Researcher: A tryptophan on a short helix sits beside the strands that form this site on the minor tail protein. The binder is an antibody Fv.

Target: MAEGWTKDPGAKLDYHFDWIRWLEAGESITTSTFEVTAGLTVENTENVATNTTVWLSGGQRGQAYTITNRVVTSAGRIDERSAILRVRDR

Starting design: VH: EVQLVQSGAEVKKPGSSVKVSCKASGGIFRNYVISWVRQAPGQGLEWMGGYIPIVEFPNYAQKFQGRVTITADESTSTAYMELSSLRSEDTAVYYCARAEVEEYDGIVFEGYTLDYWGQGTLVTVSS VL: DIQMTQSPSSLSASVGDRVTITCRASQSVHKFLNWYQQKPGKAPKLLIYDISSLQSGVPSRFSGSGSGTDFTLTISSLQPEDFATYYCQQSRGFTITFGQGTKLEIK

The two are predicted to dock like this:
Amino acid sequence: MAEGWTKDPGAKLDYHFDWIRWLEAGESITTSTFEVTAGLTVENTENVATNTTVWLSGGQRGQAYTITNRVVTSAGRIDERSAILRVRDR
Amino acid sequence: EVQLVQSGAEVKKPGSSVKVSCKASGGIFRNYVISWVRQAPGQGLEWMGGYIPIVEFPNYAQKFQGRVTITADESTSTAYMELSSLRSEDTAVYYCARAEVEEYDGIVFEGYTLDYWGQGTLVTVSS
Amino acid sequence: DIQMTQSPSSLSASVGDRVTITCRASQSVHKFLNWYQQKPGKAPKLLIYDISSLQSGVPSRFSGSGSGTDFTLTISSLQPEDFATYYCQQSRGFTITFGQGTKLEIK
């Protein structure tokens, strides 16, 4: 069984960050940027209310990559969250 | 309920290696981050490293890089920590501890809380 | 490396006292700050996670606060079973660092 994460090296995939637990009531995300470990490419990003999304491409099968999302909120706060992804066949 | 049971105490000579096991029960082992934390006599807690089975990702404290290897065997729900080139200052109680990871759509998020701990394994390094 | 510095390194207090222990990080750890209690001869026990959330089974006299780099553990009315060593811990970026510990003793 492919563990939790699977990504074909040539496929574009979208990944979601839910920020609700990190924000105050009524606070939303105004700016969202993503940095990734070399080997992955950020193709597009989006933020809606308390959620952010990144579209990624590339990566080598069997390699693990770090994804870091940095946001600016409607209250002027700056915050970051990181995640790990491993590229493999499904 | 999650339980972590470690292998027994060891006495080692300088220059040798030690491998401590940590068997988990309860919960889903693949969702655990198993960390290893040691405590020298009378001293504080020192994180050595951890392993995330879902993404097969080991991460080691800089101090131990090159001397520590942390692995896991999902079929037996057992994590292992091996420390090589032992010195007298490596005498300590070695704990395993787990965090359940936040995983969504194949990515594993940071922010580990060590909620269950093993009983500790005393490793004594003396000539 | 993110360094975690606890203050004080030890203190003496009486049952019923309000006790405050602080923890400072060398750089922001965001919300990734936890507190542990350790009694002699025992493994550490989680008290508070994510700055201020109480672990299940932890009495409400324990509370946590702070943000970014400066954090506080408070025991509002000290009980006999609270005499122990306390550690803060950060886990930003998949690494873990503990403070050096604060030993709380009976006066």
């Amino acid at each position: 069984m492919a563990e939790g994460w699977t990504k074909d090296p040539g496929a574009k995939l979208d990944y979601h960050f839910d920020w609700i637990r990190w924000l105050e009531a009524g606070e939303s995300i105004t700016t969202s940027t993503f940095e990734v470990t070399a080997g992955l490419t950020v193709e597009n990003t989006e933020n809606v209310a308390t959620n952010t999304t990144v579209w990624l491409s590339g990566g080598q099968r069997g390699q693990a990559y770090t994804i870091t999302n940095r946001v600016v909120t409607s209250a002027g706060r700056i915050d970051e969250r990181s995640a790990i992804l491993r590229v493999r066949d499904r | 309920e999650v339980q972590l049971v470690q292998s027994g105490a060891e006495v080692k000579k300088p220059g040798s290696s030690v491998k401590v096991s940590c068997k988990a029960s309860g919960g889903i082992f693949r969702n655990y981050v198993i960390s290893w934390v040691r405590q020298a006599p009378g001293q504080g807690l020192e994180w050595m490293g951890g392993y995330i089975p879902i993404v097969e990702f080991p991460n080691y404290a800089q101090k131990f890089q090159g001397r520590v290897t942390i692995t896991a065997d999902e079929s037996t729900s057992t994590a292992y920590m091996e420390l090589s080139s032992l010195r007298s200052e490596d005498t300590a109680v070695y704990y395993c501890a787990r965090a359940e990871v936040e995983e969504y759509d194949g990515i594993v998020f940071e922010g580990y809380t060590l909620d269950y701990w093993g009983q500790g394994t005393l490793v004594t390094v003396s000539s | 490396d993110i360094q975690m510095t606890q203050s004080p390194s030890s203190l003496s207090a009486s049952v019923g006292d309000r006790v405050t222990i602080t923890c400072r990080a060398s750089q922001s750890v965001h919300k990734f700050l936890n507190w542990y209690q350790q009694k002699p001869g025992k493994a550490p026990k989680l008290l508070i996670y994510d700055i201020s959330s109480l672990q299940s089974g932890v009495p409400s006299r324990f509370s946590g606060s702070g943000s970014g780099t400066d954090f506080t553990l408070t025991i509002s009315s000290l009980q006999p079973e609270d005499f122990a060593t306390y550690y803060c811990q950060q886990s930003r970026g998949f690494t873990i660092t503990f403070g050096q510990g604060t030993k709380l003793e009976i006066k």

How do they meet?

Modeller: The structures and outcomes here are a model's predictions, unverified by measurement. Numbering is sequential along each chain; binder residues carry VH or VL, and the rest are the target's. CDR-H3 pairs with the target's backbone at Ser82 and Ile84, CDR-H2 reaches Arg86 and Arg88, and CDR-L1 meets that tryptophan, Trp22.

Researcher: The first round is VH Phe109→Trp/VL Phe94→Met. VH Phe109 rests against Phe17, Arg81 and Ala83, and VL Phe94 against Ser82, Ala83 and Ile84. Is this predicted to strengthen or weaken binding?

Modeller: Predicted to weaken it. The variant cannot be placed reliably, so contacts offer no explanation.

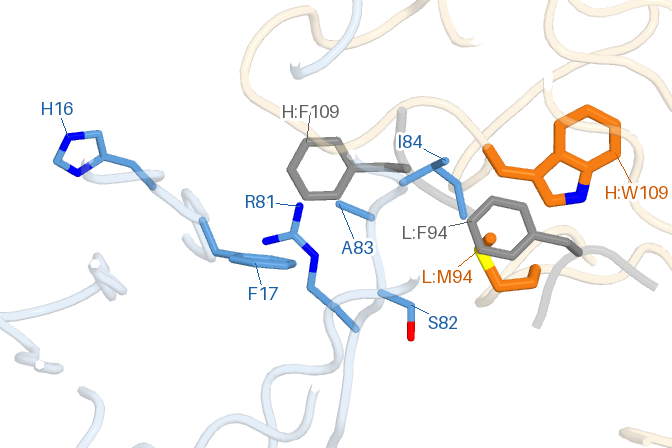
VH Phe109→Trp/VL Phe94→Met near Phe17, Arg81 and Ile84, with old side chains gray, new ones orange and target residues blue. These views use one predicted model apiece and draw its polar contacts as dashes; a bond that most other predictions lack is treated as absent in the text.

Researcher: In VH Tyr104→Phe/VH Gly106→Leu, the tyrosine grazes His16, and the glycine Trp5, Ile84 and Leu85. Does the variant gain or lose affinity?

Modeller: It loses predicted affinity. Its pose is uncertain, leaving the cause open, though replacing glycine may restrict the loop's shape.

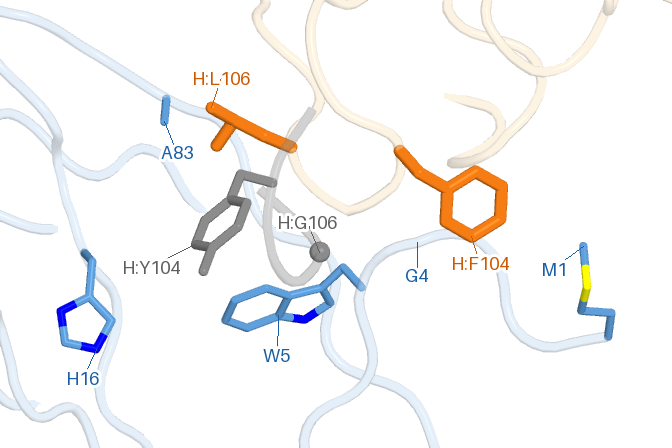
VH Tyr104→Phe/VH Gly106→Leu, overlaid on the earlier pose near Trp5 and His16.

Researcher: VH Glu103 brushes Trp5, and VH Val108 pairs backbones with Ile84. What happens to affinity with VH Glu103→Thr/VH Val108→Met?

Modeller: Predicted affinity holds steady, so the starting design stays. Threonine finds no lasting contact, while methionine keeps the backbone hydrogen bond, which presumably doesn't require valine.

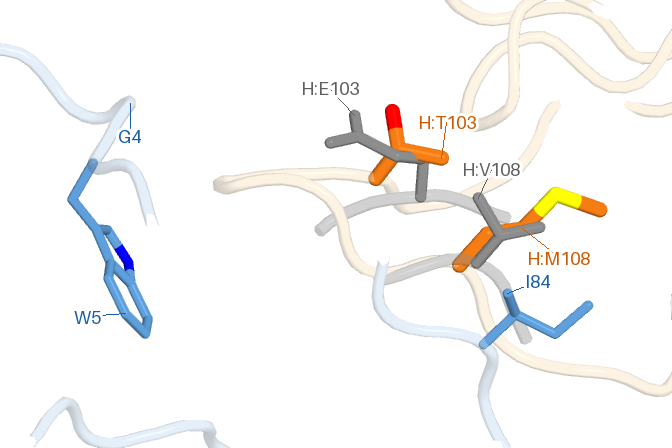
VH Glu103→Thr/VH Val108→Met with Trp5 and Ile84.

Researcher: VH Ile107 lies against Tyr15, Ala83, Ile84 and Leu85. Would VH Ile107→Leu bind any differently?

Modeller: Yes, far more strongly in the prediction, and it becomes the current lead. Leucine trades Ile84 for Phe17 and keeps the other contacts, while VH Asp105 gains hydrogen bonds to His16. Branching farther from the backbone probably fits this hydrophobic patch better.

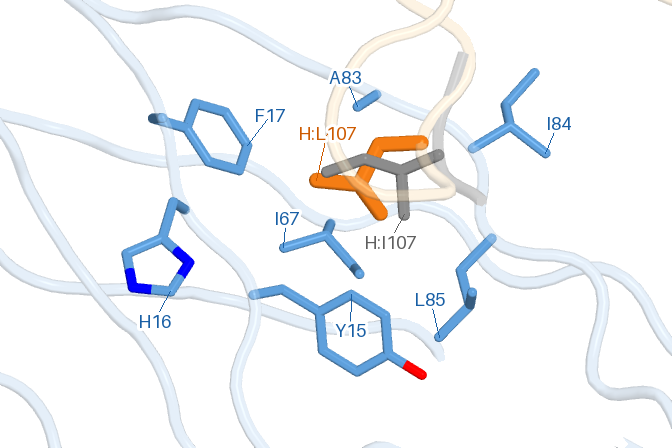
VH Ile107→Leu among Tyr15, Phe17, Ala83 and Leu85.

Researcher: VH Val108→Ile/VL Phe94→Leu changes Ile84's backbone partner and the ring covering Ser82, Ala83 and Ile84. Tighter or looser than the current lead?

Modeller: Looser, as modelled. The backbone bond survives, but VL Leu94 misses Ala83. Reduced coverage of the strand may be responsible, though either substitution could contribute.

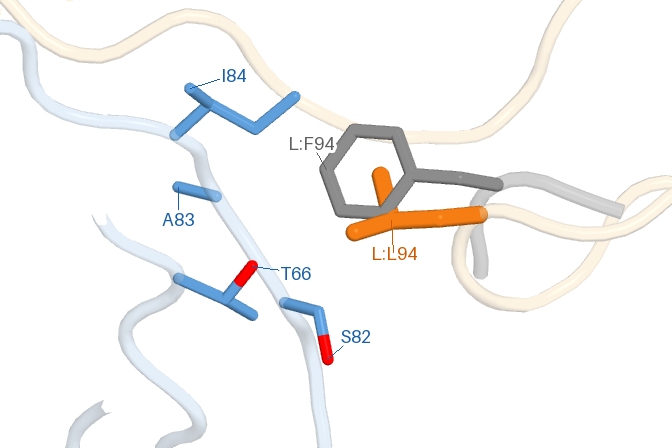
VL Phe94→Leu beside Ser82, Ala83 and Ile84.

Researcher: In VL His30→Tyr/VL Phe32→Tyr, both old residues lean on Trp22, and the histidine hydrogen-bonds to Trp22 and Asp79. Is this a stronger binder or a weaker one?

Modeller: Neither; it is expected to bind equivalently. VL Tyr30 contacts Trp19, Trp22, Asp79 and Arg81, while VL Tyr32 only skims Arg81. Gains and losses may cancel.

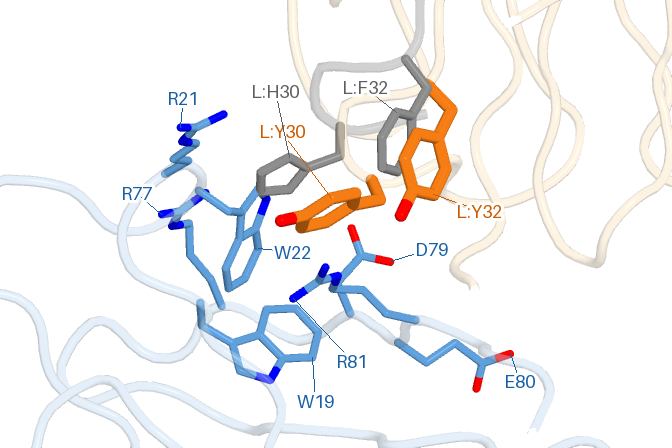
VL His30→Tyr/VL Phe32→Tyr around Trp19, Trp22, Asp79 and Arg81.

Researcher: VH Val55 sits against Ile84 and Arg86, its backbone bonding to the latter, while VH Val108 pairs with Ile84. Is VH Val55→Trp/VH Val108→Phe predicted to strengthen or weaken binding?

Modeller: Predicted to weaken it greatly. Both backbone bonds persist, but VH Trp55 loses the packing against Arg86, and VH Phe57 comes off Ile84. One or both large rings may disturb the fit.

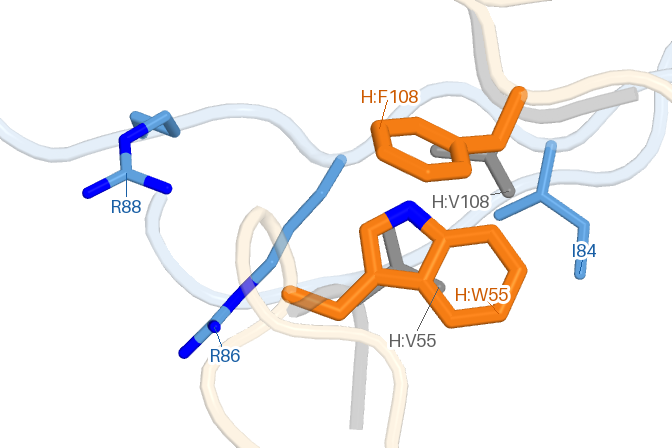
VH Val55→Trp/VH Val108→Phe with Ile84, Arg86 and Arg88.

Researcher: VH Phe109 touches Phe17, Arg81 and Ala83. Tell me whether VH Phe109→Lys gains or loses affinity.

Modeller: It loses a great deal of predicted affinity. Lysine hydrogen-bonds to the His16 backbone, but gives up the ring's packing and brings positive charge near Arg81. Both probably hurt.

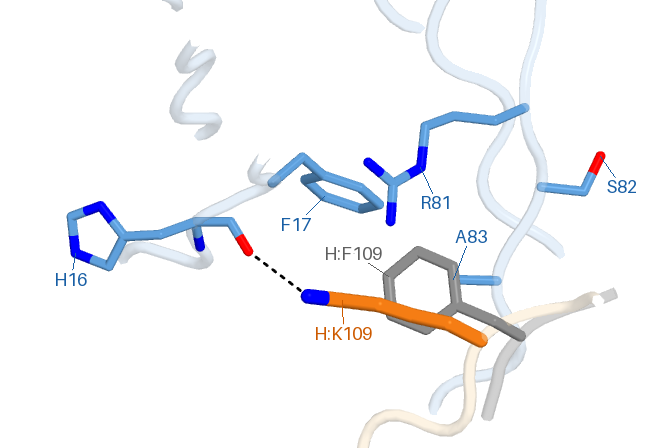
VH Phe109→Lys near His16, Phe17, Arg81 and Ala83.

Researcher: In the current lead, VH Tyr104 rests on His16 and Asp18. What happens to affinity with VH Tyr104→Lys?

Modeller: Computed affinity holds steady. Lysine hardly reaches His16, and polar contacts elsewhere rearrange. The tyrosine's packing appears dispensable.

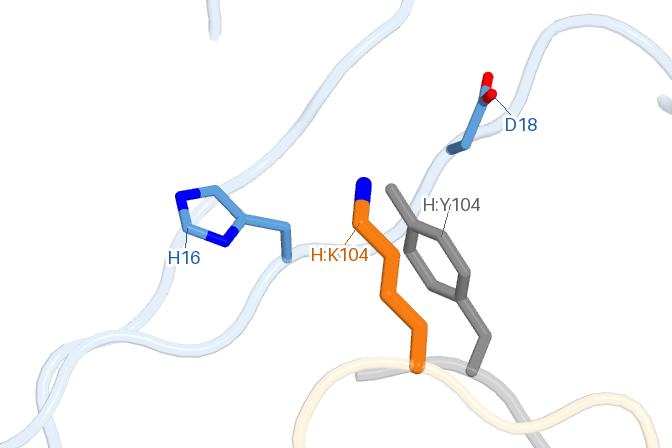
VH Tyr104→Lys beside His16 and Asp18.

Researcher: VH Phe57 touches Ile84, and VL Phe94 spans Ser82 to Ile84. Would VH Phe57→Leu/VL Phe94→Met bind any differently?

Modeller: Yes, more weakly, by prediction. Leucine shifts to Arg86, and methionine keeps Ala83 and Ile84 but loses Ser82. Thinner packing along the strand could explain it.

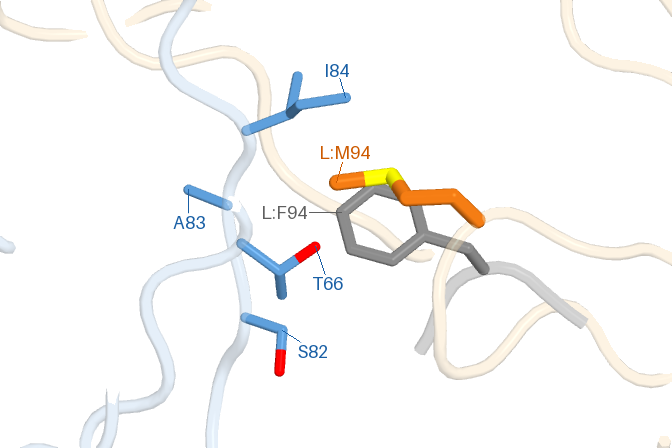
VL Phe94→Met with Ser82, Ala83 and Ile84.

Researcher: VH Phe57→Leu/VL Phe32→Tyr replaces the rings on Ile84 and Trp22, respectively. Tighter or looser?

Modeller: Neither, really, in the model. Leucine grazes Ala64 and Arg86, and tyrosine Trp22, Glu80 and Arg81. This points toward VL Met94 as the previous round's problem, unless the tyrosine compensates here.

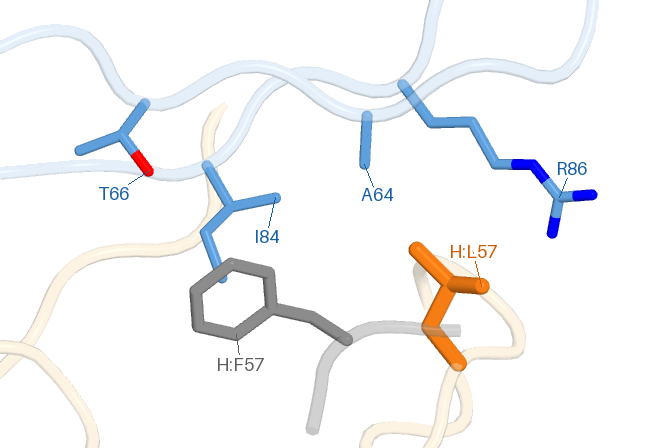
VH Phe57→Leu near Ala64, Ile84 and Arg86.

Researcher: In VH Val55→Leu/VL Phe94→Tyr, the valine contacts Ile84 and Arg86, and the phenylalanine Ser82 through Ile84. Is this a stronger binder than the current lead, or a weaker one?

Modeller: A much weaker one, as computed. Tyrosine contacts Ile84 and hydrogen-bonds to its backbone, but leaves Ser82 and Ala83. Leucine loses the packing against Arg86, and VH Glu56 its salt bridge there. Either disturbance could outweigh the new bond.

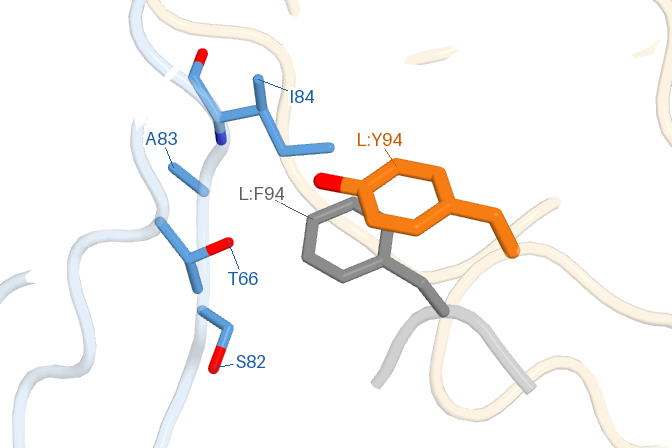
VL Phe94→Tyr beside Ser82, Ala83 and Ile84.

Researcher: VL Phe32 leans on Trp22. Is VL Phe32→Val predicted to strengthen or weaken binding?

Modeller: Neither; predicted binding stays about the same. Valine makes no stable contact, and VH Glu110 loses its hydrogen bonds to Ser82. New packing by VL Arg92 on Glu80 and VL Phe94 on Thr66 may compensate.

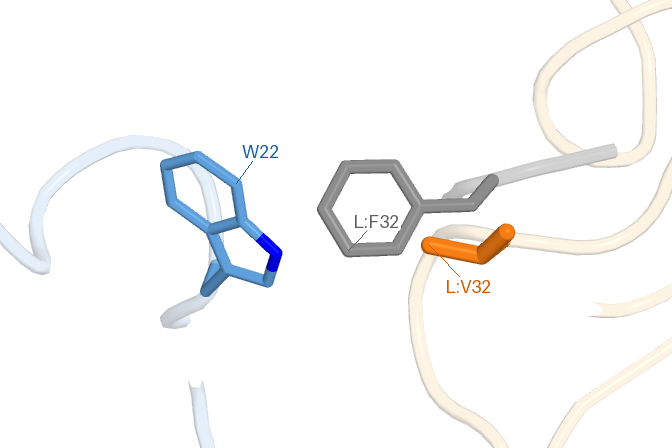
VL Phe32→Val with Trp22.

Researcher: VL His30 hydrogen-bonds to Trp22 and Asp79. Does VL His30→Tyr alone gain or lose affinity?

Modeller: Neither; predicted affinity is essentially unchanged. Tyrosine lies along Ile78, Asp79 and Glu80, apparently an even trade of hydrogen bonds for packing.

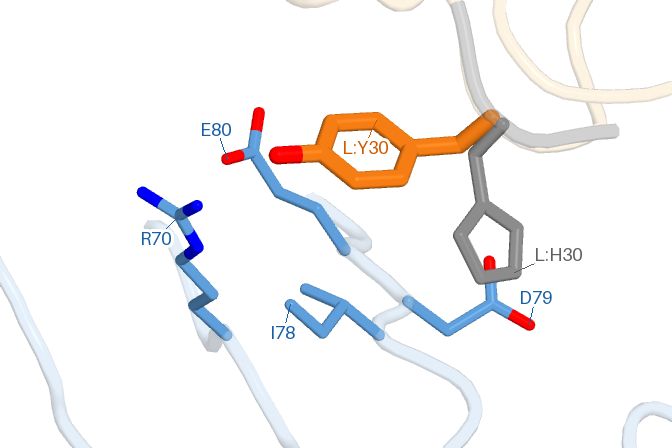
VL His30→Tyr near Ile78, Asp79 and Glu80, with the old binder overlaid on the new pose.

Researcher: VH Glu110 touches Arg81 and Ser82 and bonds to the Ser82 backbone, while VL Phe32 contacts Trp22. What happens to affinity with VH Glu110→Asp/VL Phe32→Tyr?

Modeller: Predicted affinity rises, making this the current lead. Aspartate keeps the Ser82 contacts without touching Arg81, and tyrosine hydrogen-bonds to the Glu80 backbone, although VL Arg92 now sits near the similarly charged Arg70. Earlier pairs containing VL Tyr32 are neutral, so the shorter acid may help it settle, but neither substitution is isolated.

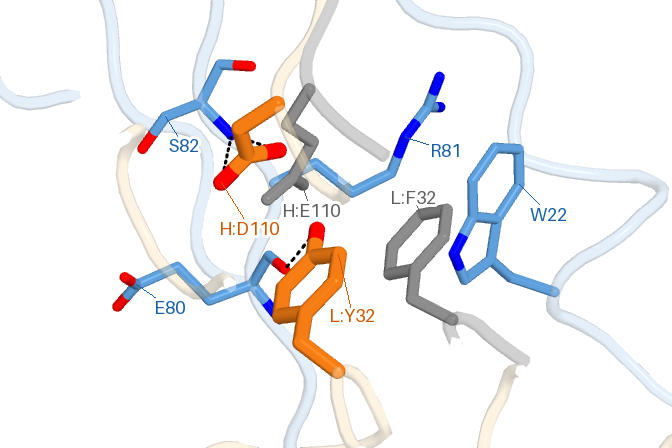
VH Glu110→Asp/VL Phe32→Tyr with Trp22, Glu80, Arg81 and Ser82.

Researcher: Which design is best overall?

Modeller: The one carrying VH Ile107→Leu/VH Glu110→Asp/VL Phe32→Tyr. It is predicted to bind far better than the start, with a confidently modelled interface.

Final design: VH: EVQLVQSGAEVKKPGSSVKVSCKASGGIFRNYVISWVRQAPGQGLEWMGGYIPIVEFPNYAQKFQGRVTITADESTSTAYMELSSLRSEDTAVYYCARAEVEEYDGLVFDGYTLDYWGQGTLVTVSS VL: DIQMTQSPSSLSASVGDRVTITCRASQSVHKYLNWYQQKPGKAPKLLIYDISSLQSGVPSRFSGSGSGTDFTLTISSLQPEDFATYYCQQSRGFTITFGQGTKLEIK

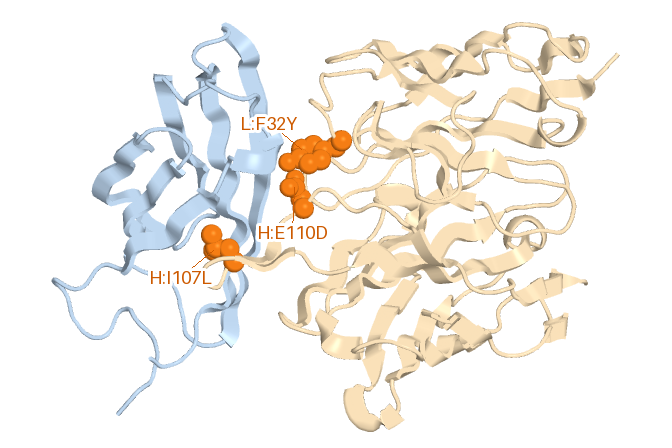
The final complex, with the target pale blue, the binder pale orange and the changed side chains as orange spheres.

Researcher: So what does this target want from a binder?

Modeller: The predictions favor a CDR-H3 that pairs with the backbone at Ser82 and Ile84 while covering the hydrophobic patch around Phe17 and Ala83. The clearest preferences are leucine at VH 107 and phenylalanine at VH 109. Aspartate at VH 110 and tyrosine at VL 32 are favored together, both bonding to target backbone.

They also favor keeping VL Phe94 and the small VH Val55 beside Ile84. Every variant changing either fares worse, though always with a second substitution. VH 104 and VL 30 tolerate the replacements tried. Avoid positive charge at VH 109, next to Arg81, and bulky aromatics at VH 55 and VH 108 together.